Biochemist: The target is a sulfatase-modifying factor enzyme-like domain-containing protein from a Nitrospinaceae bacterium.

Target sequence: MPTHWVDGKYPEGRGLHPVTQVTWWEAWSYCMWAGKQLPTEAQWEKSARGPNGLPYPWGKEFVKGKANLGIDGDRKTAPITAYPEDVSPYKIYGLSGNVMEWTQDWYLPYPGNSRSDPRFGRELKVLRGNGFQKAGHYFLPAYRYAFTRTEANPNDFFENVGFRCASEIISGKGDL

Starting minibinder: MSRKRQENKEALREAVRSFSEAVNGGGDEDDPRKELERALEELLSMDPTSPDYAEKVEEWARKYFPKKYKKYF

The two are predicted to dock like this:
Amino acid sequence: MPTHWVDGKYPEGRGLHPVTQVTWWEAWSYCMWAGKQLPTEAQWEKSARGPNGLPYPWGKEFVKGKANLGIDGDRKTAPITAYPEDVSPYKIYGLSGNVMEWTQDWYLPYPGNSRSDPRFGRELKVLRGNGFQKAGHYFLPAYRYAFTRTEANPNDFFENVGFRCASEIISGKGDL
Amino acid sequence: MSRKRQENKEALREAVRSFSEAVNGGGDEDDPRKELERALEELLSMDPTSPDYAEKVEEWARKYFPKKYKKYF
């Protein structure tokens, strides 16, 4: 595994489903307690896209049915083992579908992006992953890529939002 | 709080509790990890819609992660 990646799985809920409906604060404090951290947006994206920057964890083309996106099935979480083809080049599962995931980043423009967006600032946190969706516009191809950003208020919680933790990759400079 | 949210919060508390029981069989009460655990269990028991919840998490972070907490908040 590269030293800049998220954990291979998220915290399990009942029946091997991911833990969801937690706020950013709950997810963050859990990861810190575990001696880890919420992944940065960059760590999450690298884990999903691999060394070659794939548009989907499994490859260059969208393939219907590899991820739990809610398109042709139930609009709910699935057990973490239910979509074995939703897997990245680093063998990390469930990054594209099932749940969107809290990251540690505020929703800010990327370096070099001068576009104005009223959502930028230190009010919303970045979510990554497509997760299963309940609204039809999220089924469009533009919302299926591994590099798609979403945002939410850190005080909110949703049935399709969970989290996973990331380990620090190089110790010696880290503090609690 | 919905049934699923309650179940998910309990799953996190149970994971913390089970780890604590496995590790703390002879632990030092001054261990910073024990303080983190107690504080986390308290945070996980709070209502996150409470108006002071984010402030309490930030206070916890300032106490236990004084050099790092600002990058998260």

Structural biologist: All the structures and binding outcomes here are computed predictions, not measurements.

Biochemist: What does swapping the binder's tryptophan 60 to phenylalanine do?

Structural biologist: Predicted affinity is about unchanged, so the starting design remains the parent. Either ring rests against target Trp28 and Ser29 from helix 3, suggesting that the smaller one suffices.

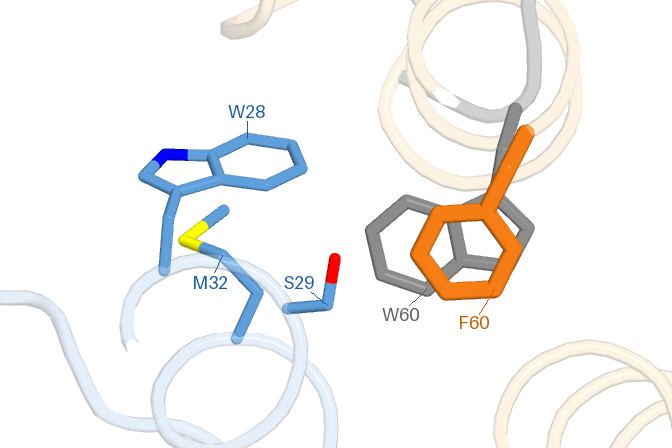
Tryptophan 60 to phenylalanine by target Trp28, Ser29 and Met32, with the old side chain gray, the new orange and the target's residues blue. The close-ups each come from a single predicted structure, whose polar contacts are dashed; the discussion ignores those that don't recur across predictions.

Biochemist: And leucine 12 to phenylalanine with leucine 44 to arginine?

Structural biologist: That ranks worse. In the parent, Leu12 on helix 1 nestles among target Val19, Tyr30 and Phe163, while Leu44 on helix 2 meets target Glu26. The variant has no reliable placement, so I cannot separate the swaps.

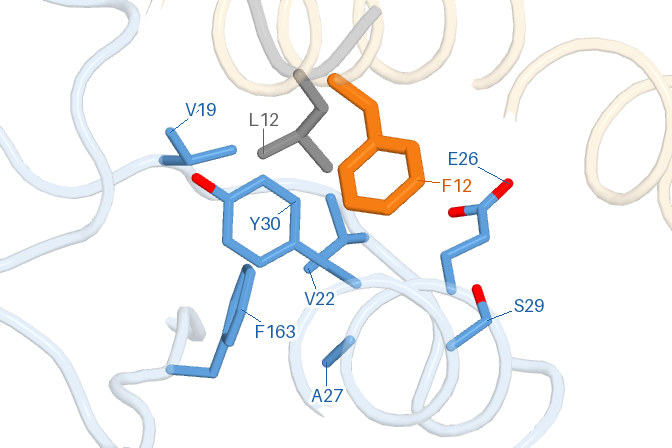
Leucine 12 to phenylalanine near target Val19, Tyr30 and Phe163.

Biochemist: What about asparagine 8 to tryptophan?

Structural biologist: It is expected to hurt. Asn8, on helix 1, touches target Val19 and hydrogen-bonds to target Thr20, including its backbone. The new pose is uncertain, but a bulky indole probably cannot reproduce that small amide's bonding.

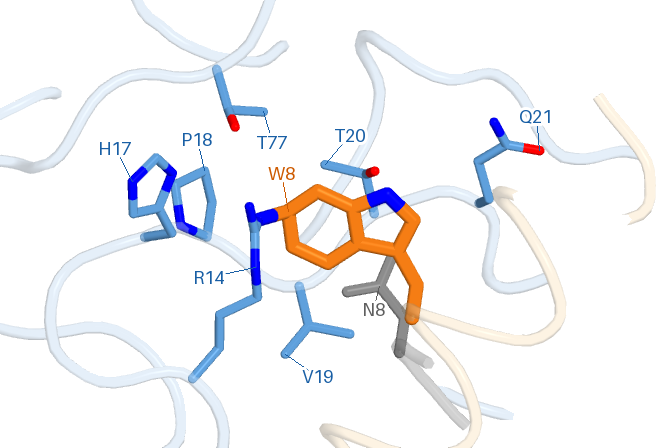
Asparagine 8 to tryptophan beside target Val19, Thr20 and Gln21.

Biochemist: Leucine 40 to arginine, together with alanine 54 to aspartate?

Structural biologist: Predicted affinity is far lower, with no dependable pose. Leu40 on helix 2 lies against target Ser29, Tyr30 and Trp33, whereas Ala54 on helix 3 has no lasting target contact. Burying charge in that aromatic patch could be costly, though either swap may contribute.

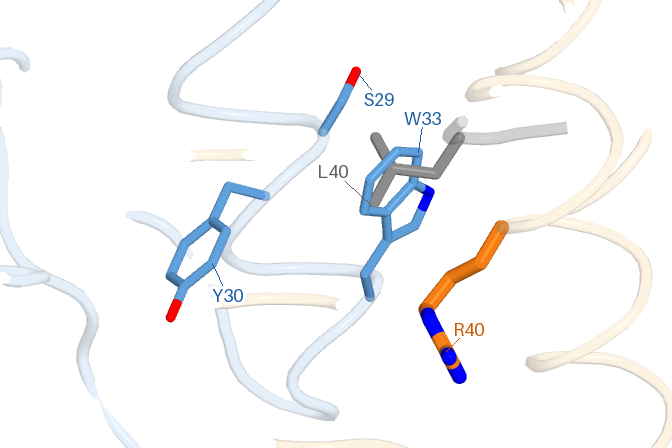
Leucine 40 to arginine by target Ser29, Tyr30 and Trp33.

Biochemist: How does leucine 12 to phenylalanine fare with leucine 40 to lysine?

Structural biologist: Far worse than the parent in the ranking, and its placement is unresolved. Both leucines normally touch target Tyr30. Crowding at 12, charge at 40, or both might spoil that nonpolar fit.

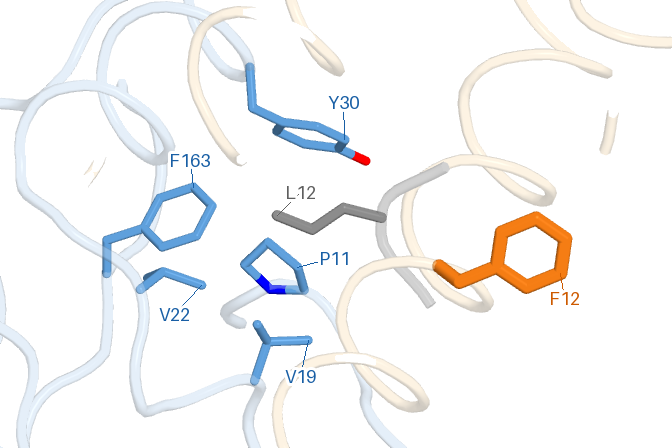
Leucine 12 to phenylalanine, laid onto the parent's pose, near target Val19, Tyr30 and Phe163.

Biochemist: Lysine 9 to isoleucine and leucine 44 to glutamate?

Structural biologist: This round ranks far lower. Lys9, on helix 1, forms a salt bridge with target Glu26, which Leu44 also touches. Removing a positive charge and adding a negative one could repel that glutamate, although there is no trustworthy pose to check.

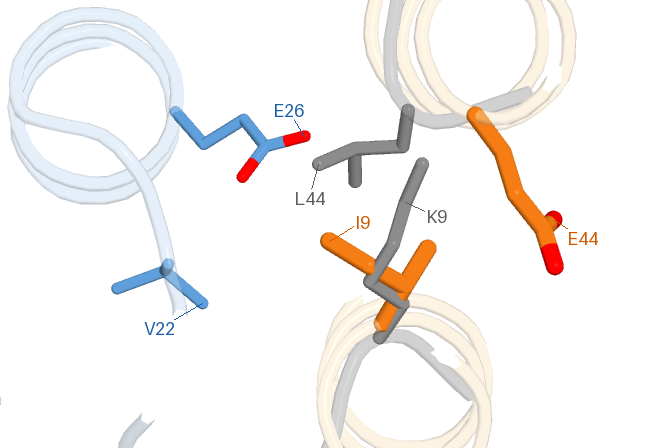
Lysine 9 to isoleucine and leucine 44 to glutamate around target Val22 and Glu26.

Biochemist: What comes of valine 57 to threonine plus tryptophan 60 to tyrosine?

Structural biologist: Predicted affinity is lower. On helix 3, Val57 touches target Trp25 and Trp28, but threonine keeps only Trp25, and Tyr60 has no steady partner. Binder Arg33 gains a hydrogen bond to target Trp33's backbone and binder Phe65 reaches target Trp28, apparently without compensating. The added hydroxyls may suit this greasy surface poorly.

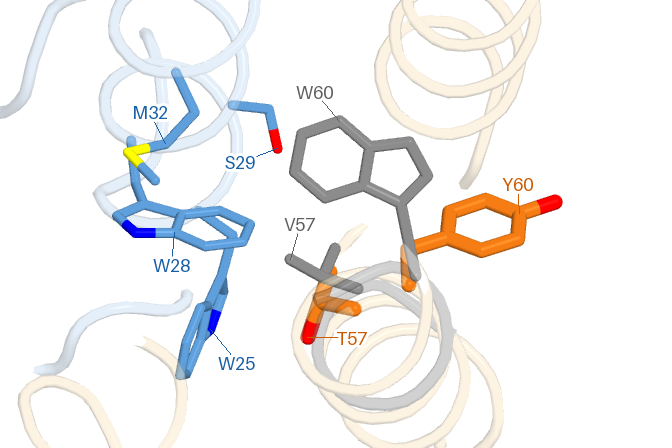
Valine 57 to threonine and tryptophan 60 to tyrosine by target Trp25, Trp28 and Ser29.

Biochemist: Arginine 5 to glutamine with leucine 40 to isoleucine?

Structural biologist: The pair ranks worse and cannot be placed with confidence. Arg5, on helix 1, lies against target Gln21 and Phe157, hydrogen-bonds to the former's backbone and forms a salt bridge with target Glu26. Glutamine lacks that charge, while isoleucine's branching may also fit differently against target Tyr30.

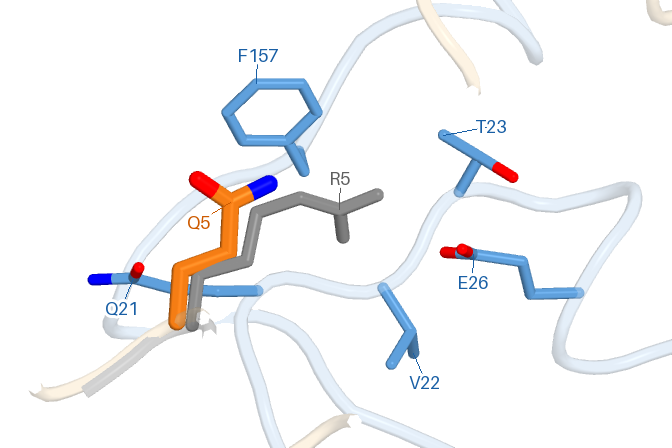
Arginine 5 to glutamine near target Gln21, Glu26 and Phe157.

Biochemist: And lysine 70 to glutamate?

Structural biologist: Predicted affinity is far higher, and this becomes the parent. Lys70, on helix 4, has no steady target contact, and Glu70 only grazes target Arg122. Elsewhere, binder Leu43 gains target Trp25 and Glu26, and binder Tyr53 trades target Trp25 for Asn155. Binder Lys9 loses its salt bridge, and Leu40 loses target Trp33. A negative charge may suit Arg122's neighborhood, but these contacts hardly explain so large a gain.

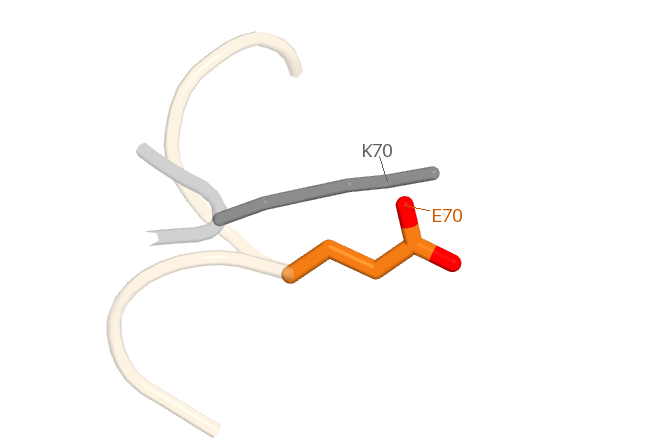
Lysine 70 to glutamate, with no target residue near enough to draw.

Biochemist: What happens with leucine 44 to alanine?

Structural biologist: It ranks lower than the new parent. Leucine reaches target Glu26 and alanine falls short, so side-chain reach seems to matter. Binder Lys68 also picks up target Trp28, while binder Tyr72 lets go of target Trp24.

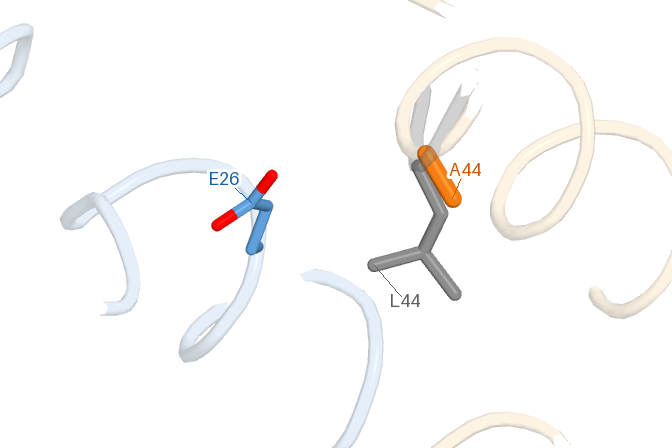
Leucine 44 to alanine opposite target Glu26.

Biochemist: Phenylalanine 19 to tyrosine, along with valine 57 to arginine?

Structural biologist: Together they are expected to hurt greatly. On helix 1, either ring at 19 leans on target Trp33. Arg57 keeps valine's contact with target Trp25 and adds a hydrogen bond to target Asn155, but binder Tyr53 loses Asn155 and the contacts of binder Tyr72 shift. Arginine may intrude on its neighbors, though neither swap is isolated.

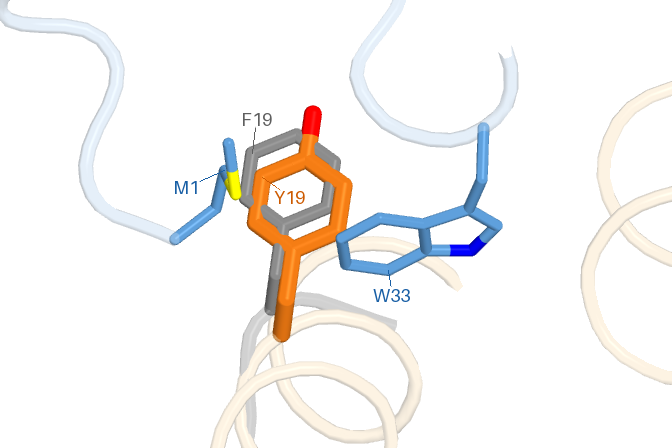
Phenylalanine 19 to tyrosine beside target Trp33.

Biochemist: What about glutamate 37 to leucine?

Structural biologist: It ranks far worse, with no credible pose. Glu37, on helix 2, only brushes target Trp33, so the contacts leave the size of the drop unexplained. Its polarity may matter.

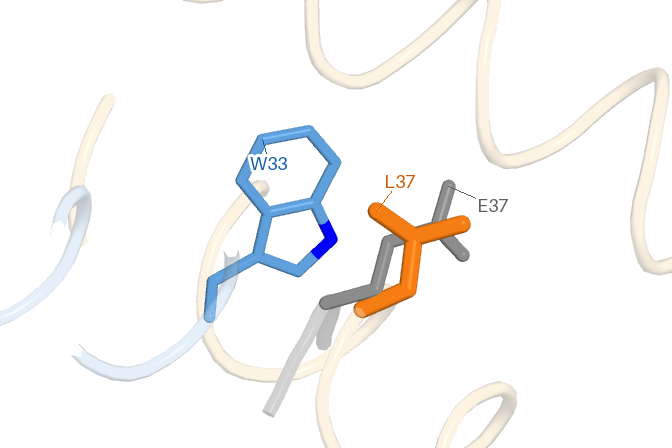
Glutamate 37 to leucine near target Trp33.

Biochemist: Alanine 15 to leucine with phenylalanine 19 to tyrosine?

Structural biologist: That ranks better, and both swaps pass into the parent. These helix 1 positions keep their partners, target Tyr30 for 15 and target Trp33 for 19. Leucine may cover more of the ring, and tyrosine stays aromatic, but neither can be credited alone.

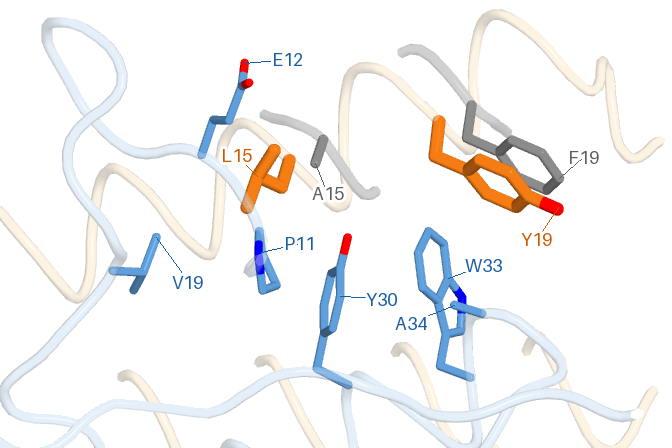
Alanine 15 to leucine and phenylalanine 19 to tyrosine by target Tyr30 and Trp33.

Biochemist: Valine 57 to arginine and alanine 61 to glutamine?

Structural biologist: Predicted affinity is much lower. Val57 here touches target Trp25 and Trp28, and its helix 3 neighbor Ala61 skims Trp28. Both replacements touch only Trp25. Binder Lys4 gains a salt bridge to target Glu159, but binder Leu43 and Tyr53 lose contacts. Long polar side chains probably disturb the fit around these tryptophans.

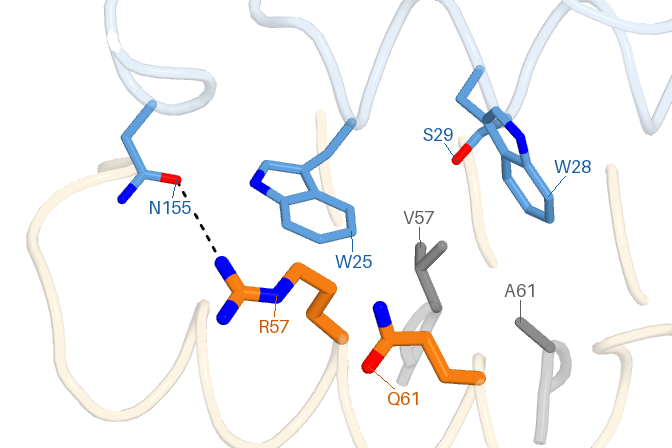
Valine 57 to arginine and alanine 61 to glutamine near target Trp25 and Trp28.

Biochemist: How about arginine 5 to glutamate?

Structural biologist: It ranks far lower, and the pose becomes uncertain. Glutamate cannot supply arginine's hydrogen bond to target Gln21's backbone, and would probably repel its salt-bridge partner, target Glu26.

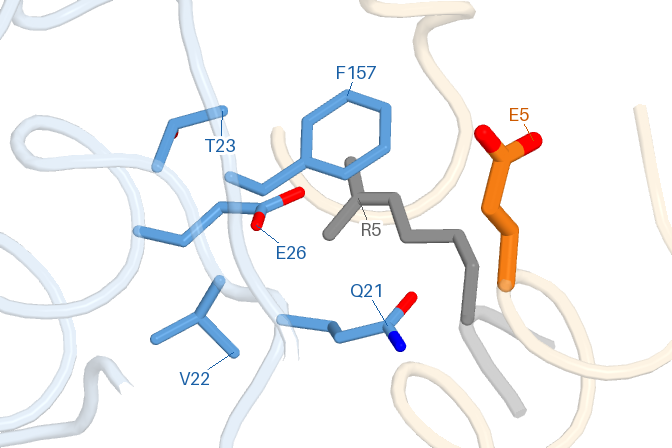
Arginine 5 to glutamate near target Gln21, Glu26 and Phe157.

Biochemist: Glutamate 37 to aspartate with glutamate 70 to arginine?

Structural biologist: This is expected to hurt badly. In this parent, Glu37 both hydrogen-bonds to target Trp33 and lies against it, while the shorter aspartate keeps only the bond. Glu70 has a backbone hydrogen bond with target Arg122, which Arg70 merely grazes, and binder Lys71 loses its own bond there. Charge repulsion is plausible, though both swaps may contribute.

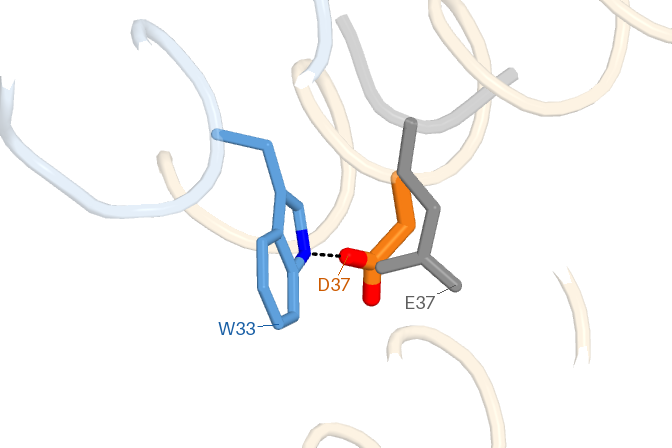
Glutamate 37 to aspartate beside target Trp33.

Biochemist: Which design ranks best overall?

Structural biologist: The one combining lysine 70 to glutamate, alanine 15 to leucine and phenylalanine 19 to tyrosine. It ranks far above the start, and its predicted interface is confident.

Final sequence: MSRKRQENKEALRELVRSYSEAVNGGGDEDDPRKELERALEELLSMDPTSPDYAEKVEEWARKYFPKKYEKYF

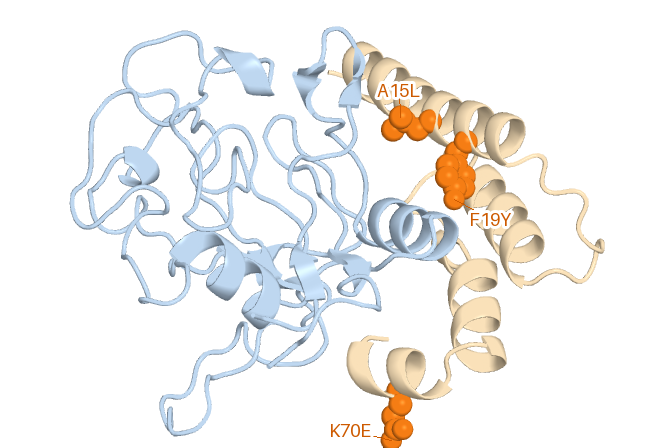
The final complex, with the target pale blue, the binder pale orange and side chains that differ from the start as orange spheres.

Biochemist: So what does this target want from a binder?

Structural biologist: The predictions favor nonpolar cover for its exposed aromatics. Binder Leu12, Leu15, Val16 and Leu40 meet target Tyr30, and binder Tyr19 meets target Trp33. Binder Val57 and Phe73 cover target Trp25 and Trp28, with tryptophan or phenylalanine at 60 alongside.

Around that core, they favor binder Arg5 and Leu44 at target Glu26, binder Asn8 at target Thr20, binder Glu37 at target Trp33, and binder Glu70 near target Arg122. They argue against an acid at 5, a bulky ring at 8, leucine at 37, alanine at 44 and positive charge at 70. Charge at 40 or 57 and phenylalanine at 12 also look unfavorable, though those appear only in paired swaps.